Interviewer: The target is arsenate reductase from Enterobacterales: MSDNPATPLLCLYGIKNCDTIKKARRWLEEQNIAYQFHDYRVDGLSDEHLQGFIDKLGWEPLLNTRGTTWRKLPPAQRDAITDAQSAKLLMLEQPAIIKRPLLEAANGELLLGFKIEVYQQFIQQHLQKVTHNQNAIEVQ

The starting antibody Fv, numbered sequentially along each chain, is: VH: QVQLVQSGAEVKKPGASVKVSCKAFGYTHGYYFDHWVRQAPGQGLEWVGWIFFKLGFINYAQKFQGRVTMTRDTSISTAYMELSRLRSDDTAVYYCARDELSDDGDVIWGQGTMVTVSS VL: DIQMTQSPSSVSASVGDRVTIACRASESVIDDLNWYQQRPGKAPQLLIYAASKLRSGVPSRFSGSGSGTDFTLTINSLQPEDFATYYCQQDLSSPDTFGGGTKLEIK

Predicted structure:
Amino acid sequence: MSDNPATPLLCLYGIKNCDTIKKARRWLEEQNIAYQFHDYRVDGLSDEHLQGFIDKLGWEPLLNTRGTTWRKLPPAQRDAITDAQSAKLLMLEQPAIIKRPLLEAANGELLLGFKIEVYQQFIQQHLQKVTHNQNAIEVQ
Amino acid sequence: QVQLVQSGAEVKKPGASVKVSCKAFGYTHGYYFDHWVRQAPGQGLEWVGWIFFKLGFINYAQKFQGRVTMTRDTSISTAYMELSRLRSDDTAVYYCARDELSDDGDVIWGQGTMVTVSS
Amino acid sequence: DIQMTQSPSSVSASVGDRVTIACRASESVIDDLNWYQQRPGKAPQLLIYAASKLRSGVPSRFSGSGSGTDFTLTINSLQPEDFATYYCQQDLSSPDTFGGGTKLEIK
């Protein structure tokens, strides 16, 4: 088979036109790394799916309080965001406020944000883990 | 706002080691770099390396490879840089800087730690 | 390693002047280029990230432009507090190298 596996092992989450998403996708494609892209606005985002991210990362890392979506909120609305539930409701209503990209490995481990050397180390660890798991599955 | 507070100034002899700490106060979630940058008297900024706080991934400038170790303690939101086998040209102010992985571009700097290496 | 070359190394200017500072990367950094200001005895402070985006609270007289390998910091209508040393830095690929700095002095 070619060096391009048929089944993507990585899923990249975000919003298609965001600058960091474009950079992450460009780098992954230049490295010939297979991945699936999930656009929150096109492919959707359920309460259950977002709750899964919150359970793994916490709500505070996921909430972009430095971007324009946050800065445009009325101060009283910003002050009302005090826990996972209030943050989740806001993120479901306005997916642009979710920090991006979010990279998910096949085993469900998550990486928030993009930096080449972090992606290199994360993906290398997860390619090693995925190969190990695939060998175990094949033996069964 | 997040504030970074570094440990106090150090005077060391050649051949010794120094360990500088950088404690974060305020909201901390771990998805950021703690960079270390040094500046010798009258000189420019020199990148030493980073540690990605949440996952402990490291990257060191080649010049410091083998002499620098960056660690962190997630329970007290503190990063450390240890430089061993000190020599006089390691005399510098050592800064920590926190750089979140986000589009907002915010970077917060510690106050700097003067390390003086003299015989 | 990506090397960053700044020019000029120093510049003398008067309050009210317009100053430009150049930064050249040895290979493309796309738009992953930051500008820092450092006042004597102080830590550097971020002015501009992603080549052209102003950090919150930075006066609009500062602007950044460029992409790829060639970048410019422009300060319109210099103020007394702008006399400092300025550094570019790329953060596309580690090591996250700095330029050599440009010292902006009162004429």

Designer: All structures and outcomes here are computed, not measured, and real binding may differ.

Interviewer: In the first trial, does VL Ser94 to Phe improve affinity?

Designer: No, predicted affinity drops sharply. In CDR-L3, Ser94 rests against target Glu117 and hydrogen-bonds to it through its own backbone. Phe may be too bulky, but the variant cannot be modelled reliably.

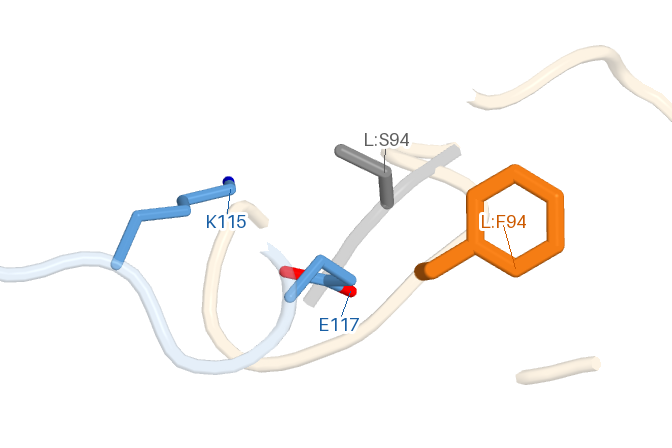
VL Ser94 to Phe, with the old side chain gray, the new one orange, and target Lys115 and Glu117 blue. The close-ups each come from a single predicted structure, whose polar contacts are dashed; only those that persist from model to model count as bonds in the text.

Interviewer: What is your verdict on VH Tyr27 to Ala, VH Trp50 to Ser and VL Asp96 to Gln?

Designer: Unfavorable; predicted binding falls. The shortened VH side chains lose target Glu60, Glu117 and Val118, while neutral Gln cannot keep the salt bridge to target Lys115. Any of these losses could matter.

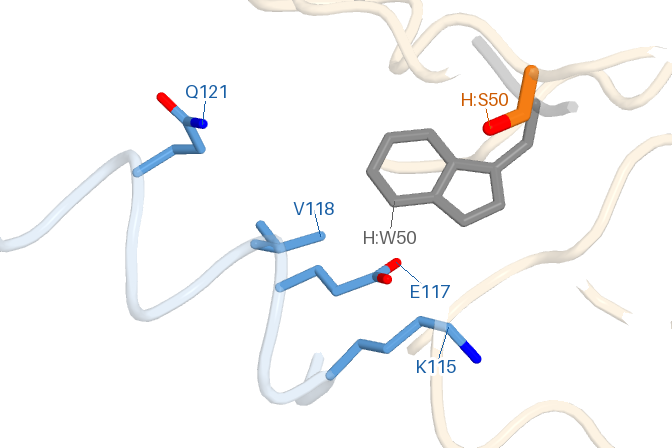
VH Trp50 to Ser, with target Lys115, Glu117, Val118 and Gln121.

Interviewer: With VH Glu100 to Gly, would binding get stronger?

Designer: No, it is expected to stay about the same. CDR-H3 loses a salt bridge to target Lys99, which suggests that this pairing adds little overall.

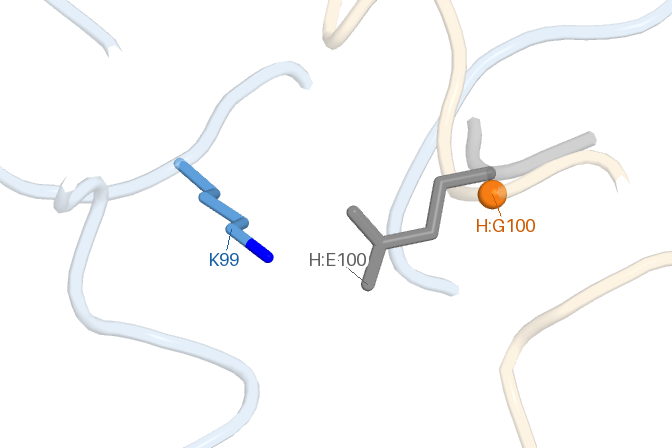
VH Glu100 to Gly, with target Lys99.

Interviewer: If I introduce VL Ser94 to Asn, does binding go down?

Designer: Yes, predicted binding drops. Asn keeps the contacts with target Glu117, but VL Leu92 loses target Ile116, even as VH Leu55 gains target Phe122. Both replacements suggest that VL position 94 suits a small residue.

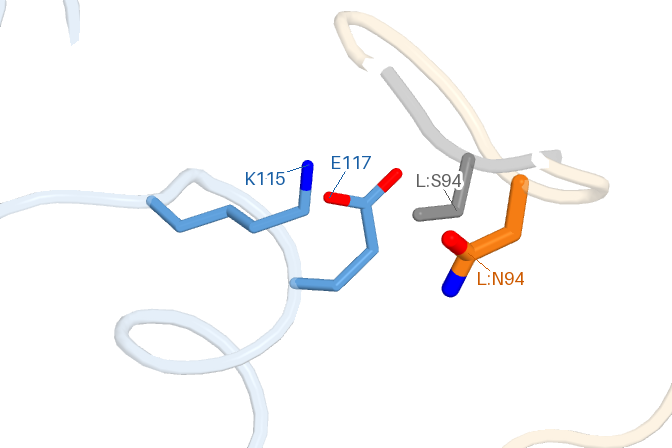
VL Ser94 to Asn, with target Lys115 and Glu117.

Interviewer: Rank VH His29 to Leu against the current lead: which binds more strongly?

Designer: Neither; they are predicted to be equivalent. In CDR-H1, His lies against target Pro61, whereas Leu only grazes it, apparently at little cost.

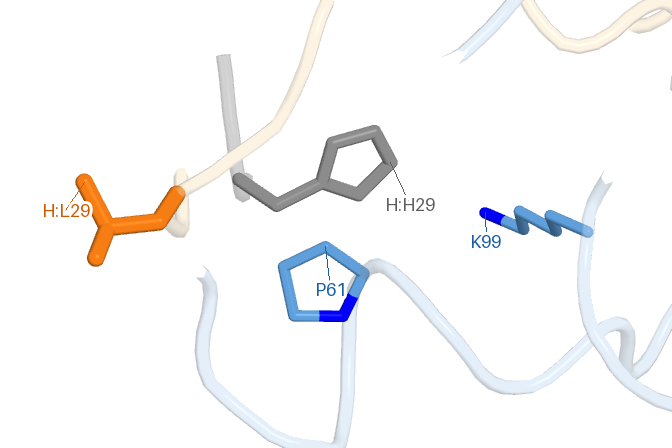
VH His29 to Leu, with target Pro61 and Lys99.

Interviewer: Would VH Phe57 to Ser, Leu101 to Trp and Asp103 to Asn destabilize the complex?

Designer: Yes, the predicted loss is large. Ser hydrogen-bonds to target Gln121 but gives up the ring's contacts with target Val118, Phe122 and Gln125, and Asn loses target Thr20. Trp reaches more of the target than Leu, yet does not rescue the combination.

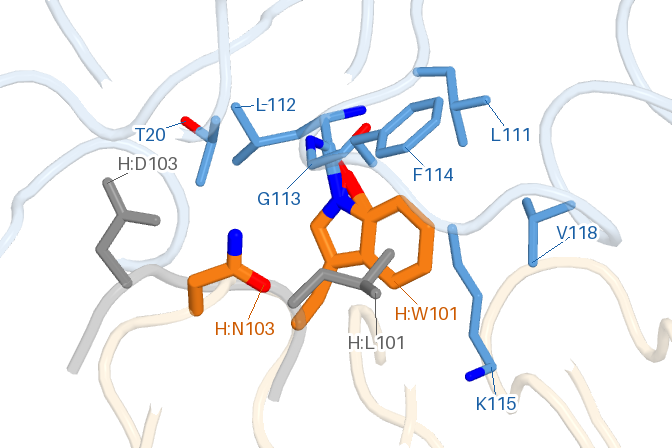
VH Leu101 to Trp and Asp103 to Asn, with target Thr20, Leu111 through Lys115, and Val118.

Interviewer: Does VH Phe57 to Tyr improve affinity?

Designer: Yes, predicted affinity improves, and this becomes the current lead. The CDR-H2 ring still sits against Val118, Gln121 and Phe122 on a target helix, and now hydrogen-bonds to target Gln125. The hydroxyl probably adds a polar partner without sacrificing hydrophobic contact.

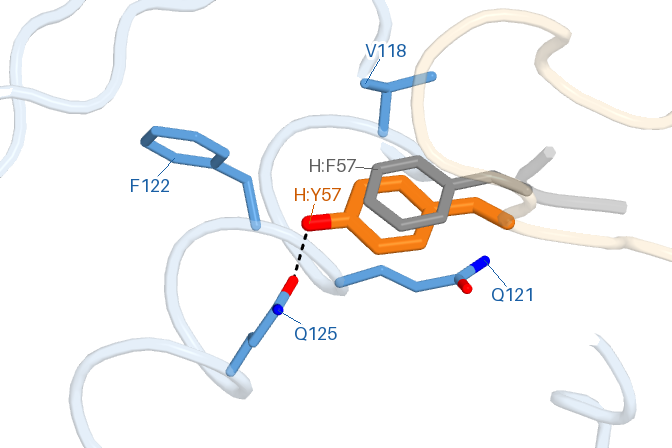
VH Phe57 to Tyr, with target Val118, Gln121, Phe122 and Gln125.

Interviewer: How do you judge VH Asp99 to Glu, Leu101 to Ile and Gly105 to Glu?

Designer: Very unfavorable; predicted binding falls steeply. In the current lead, Leu101 covers target Gly113, Phe114, Lys115 and Val118, but Ile here meets only target Leu112 and Gly113. Neither new Glu finds a firm partner, and CDR-L3 loses contacts with target Ile116 and Glu117. CDR-H3 may have shifted.

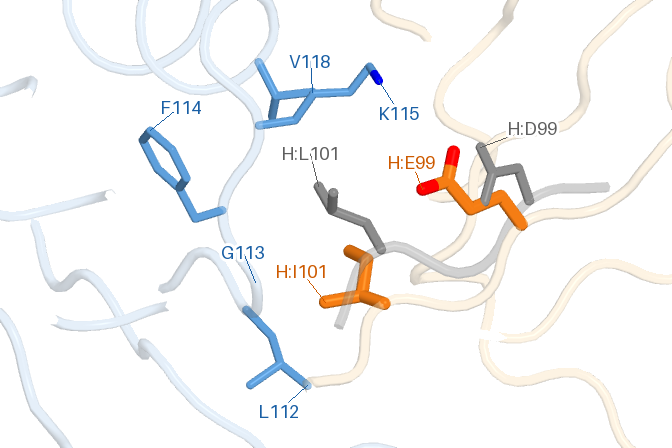
VH Leu101 to Ile and Asp99 to Glu, with target Leu112 through Lys115, and Val118.

Interviewer: Would VH Asp99 to Glu alone strengthen binding?

Designer: No, it is predicted to weaken instead, so it may account for part of the previous loss. Neither side chain steadily touches the target, and the contacts do not explain the result.

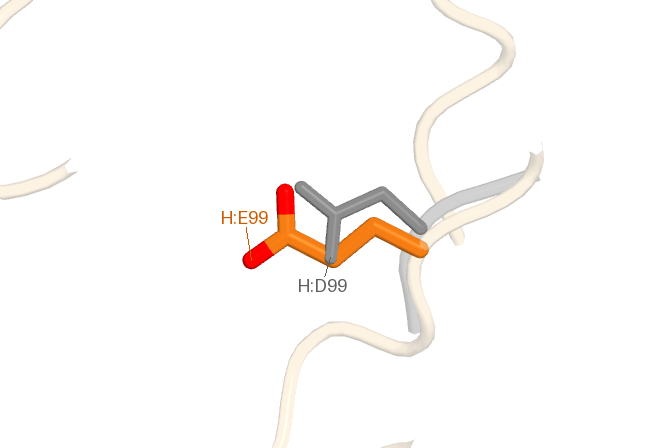
VH Asp99 to Glu, with no target residue near enough to draw.

Interviewer: If I introduce VH Leu101 to Phe, does binding fall?

Designer: No, predicted binding holds steady. Phe stays on the target's Gly113 to Lys115 loop and trades target Val118 for Leu112, seemingly an even hydrophobic exchange.

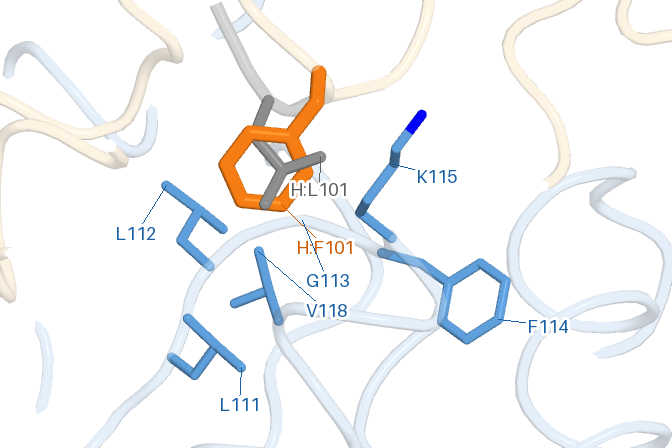
VH Leu101 to Phe, with target Leu111 through Lys115, and Val118.

Interviewer: Which binds more strongly, the current lead or a variant with VH His29 to Phe, Ile58 to Thr and Asp104 to Pro?

Designer: They look equivalent in the prediction. Phe adds target Leu57, and Thr keeps the hydrogen bond to target Gln121, which uses the binder's backbone. Pro loses hydrogen bonds to target Asn64 and Arg66, but VH Asp103 forms a salt bridge to that arginine. Gains and losses may cancel.

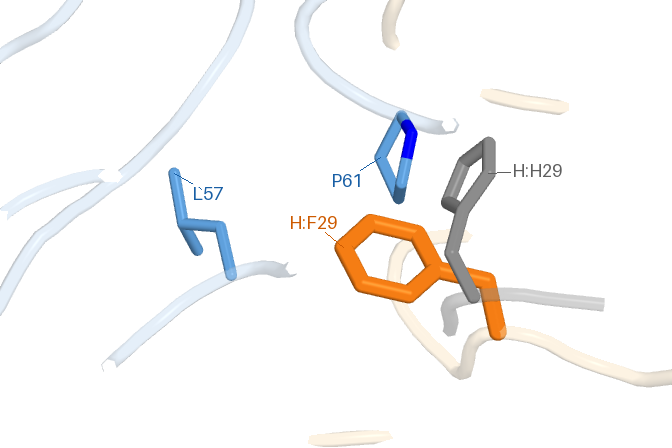
VH His29 to Phe, with target Leu57 and Pro61.

Interviewer: Would you expect VH Leu55 to Phe, Leu101 to Ile and Asp104 to Ser to destabilize the complex?

Designer: No, it is predicted to be more stable, and all three edits join Tyr57 in the current lead. In CDR-H2, the larger Phe settles against target Glu109 and Phe122, which Leu only brushes. Ile retains Leu101's contacts this time. Ser lets go of target Asn64 and Arg66, while VH Asp103 leaves target Thr20 and Arg100 to pair with Arg66. The new ring plausibly helps, but no trial isolates it.

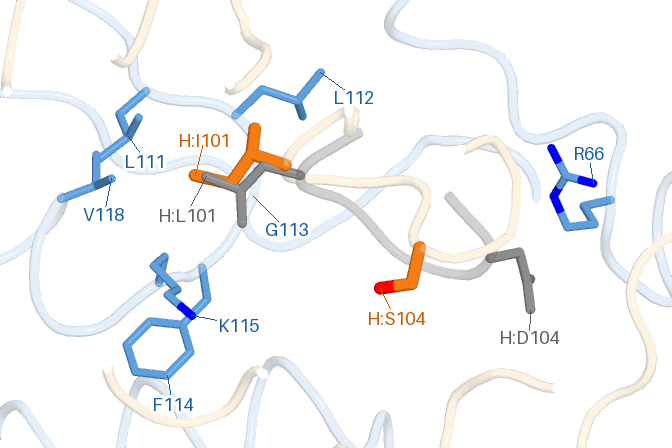
VH Leu101 to Ile and Asp104 to Ser, with target Arg66, Leu111 through Lys115, and Val118.

Interviewer: Do VH Tyr31 to Phe, VH Tyr57 to Leu and VL Asp31 to Gln improve affinity?

Designer: No, predicted affinity drops. Phe keeps the hydrophobic contacts but lacks the hydroxyl that bonds to target Leu110's backbone. Leu retains only target Gln121, and Gln forfeits CDR-L1's Asp31 salt bridge to target Lys23. Their separate costs are unknown.

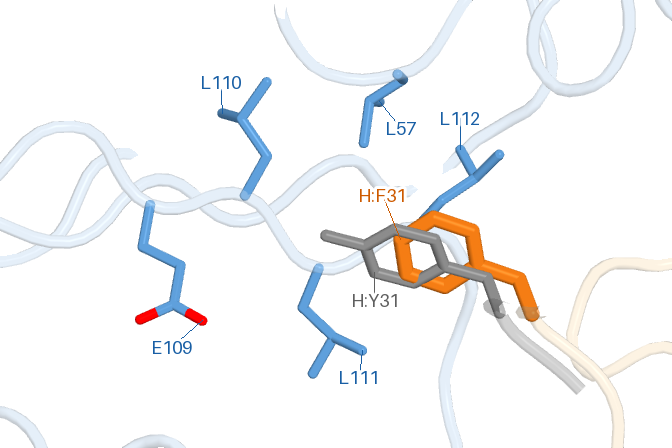
VH Tyr31 to Phe, with target Leu57 and Glu109 through Leu112.

Interviewer: What verdict would you give VH Ile101 to Met?

Designer: Neutral; computed binding is flat. Flexible Met keeps Ile's contacts and reaches target Leu111. That may be offset by VH Tyr27 and Glu100 losing target Glu60 and Lys99, respectively.

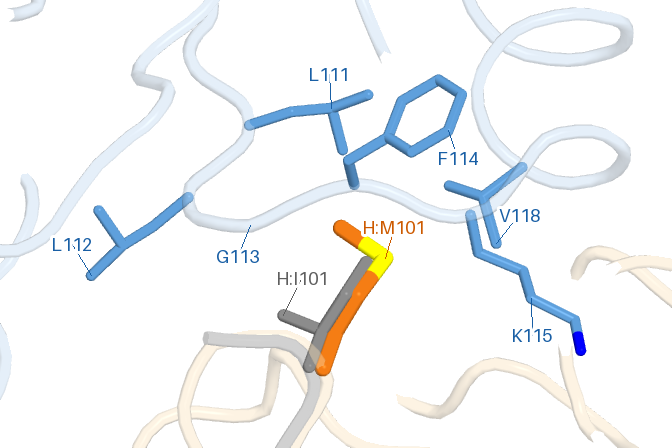
VH Ile101 to Met, with target Leu111 through Lys115, and Val118.

Interviewer: If the binder carried VH Asp106 to Glu, would binding get stronger?

Designer: No, it is expected to stay about the same. Either CDR-H3 acid lies against target Arg66, so the extra length seems unimportant.

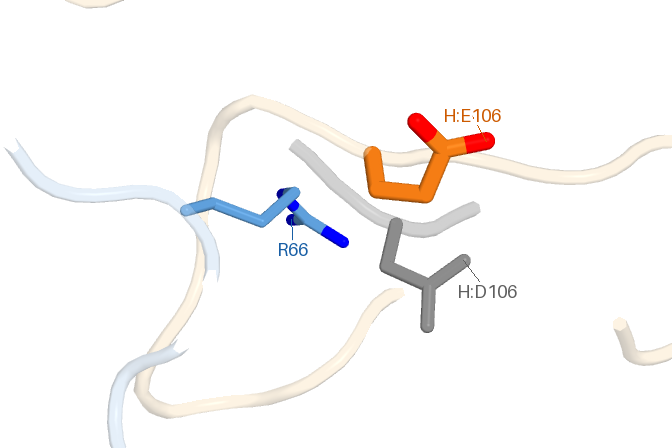
VH Asp106 to Glu, with target Arg66.

Interviewer: Which design is best overall?

Designer: The one carrying VH Leu55 to Phe, Phe57 to Tyr, Leu101 to Ile and Asp104 to Ser. Its interface is confidently modelled, and it is predicted to bind far better than the start.

Its sequence is: VH: QVQLVQSGAEVKKPGASVKVSCKAFGYTHGYYFDHWVRQAPGQGLEWVGWIFFKFGYINYAQKFQGRVTMTRDTSISTAYMELSRLRSDDTAVYYCARDEISDSGDVIWGQGTMVTVSS VL: DIQMTQSPSSVSASVGDRVTIACRASESVIDDLNWYQQRPGKAPQLLIYAASKLRSGVPSRFSGSGSGTDFTLTINSLQPEDFATYYCQQDLSSPDTFGGGTKLEIK

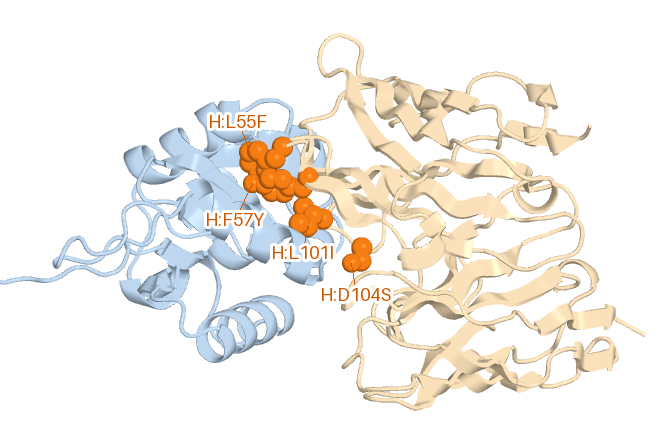
The final complex, with the target pale blue, the binder pale orange and the changed side chains as orange spheres.

Interviewer: What does this target want from a binder?

Designer: The predictions favor aromatic side chains around target Leu111, Val118 and Phe122, supplied by VH Tyr31, Phe33, Trp50, Phe52, Phe55 and Tyr57. Tyr57 has the clearest support, combining a ring with a hydrogen bond. At VH position 101, hydrophobic Leu, Ile, Phe and Met all appear acceptable.

Around that core, the favored designs keep VL Asp31 and Asp32 facing target Lys23, VL Asp96 facing target Lys115, and a CDR-H3 acid beside target Arg66. VH positions 29, 100 and 106 tolerate the edits tried.

The predictions argue against enlarging VL Ser94 or lengthening VH Asp99. On the evidence of combined edits only, they also discourage removing the rings at VH positions 50 and 57 or neutralizing VL Asp31 and Asp96.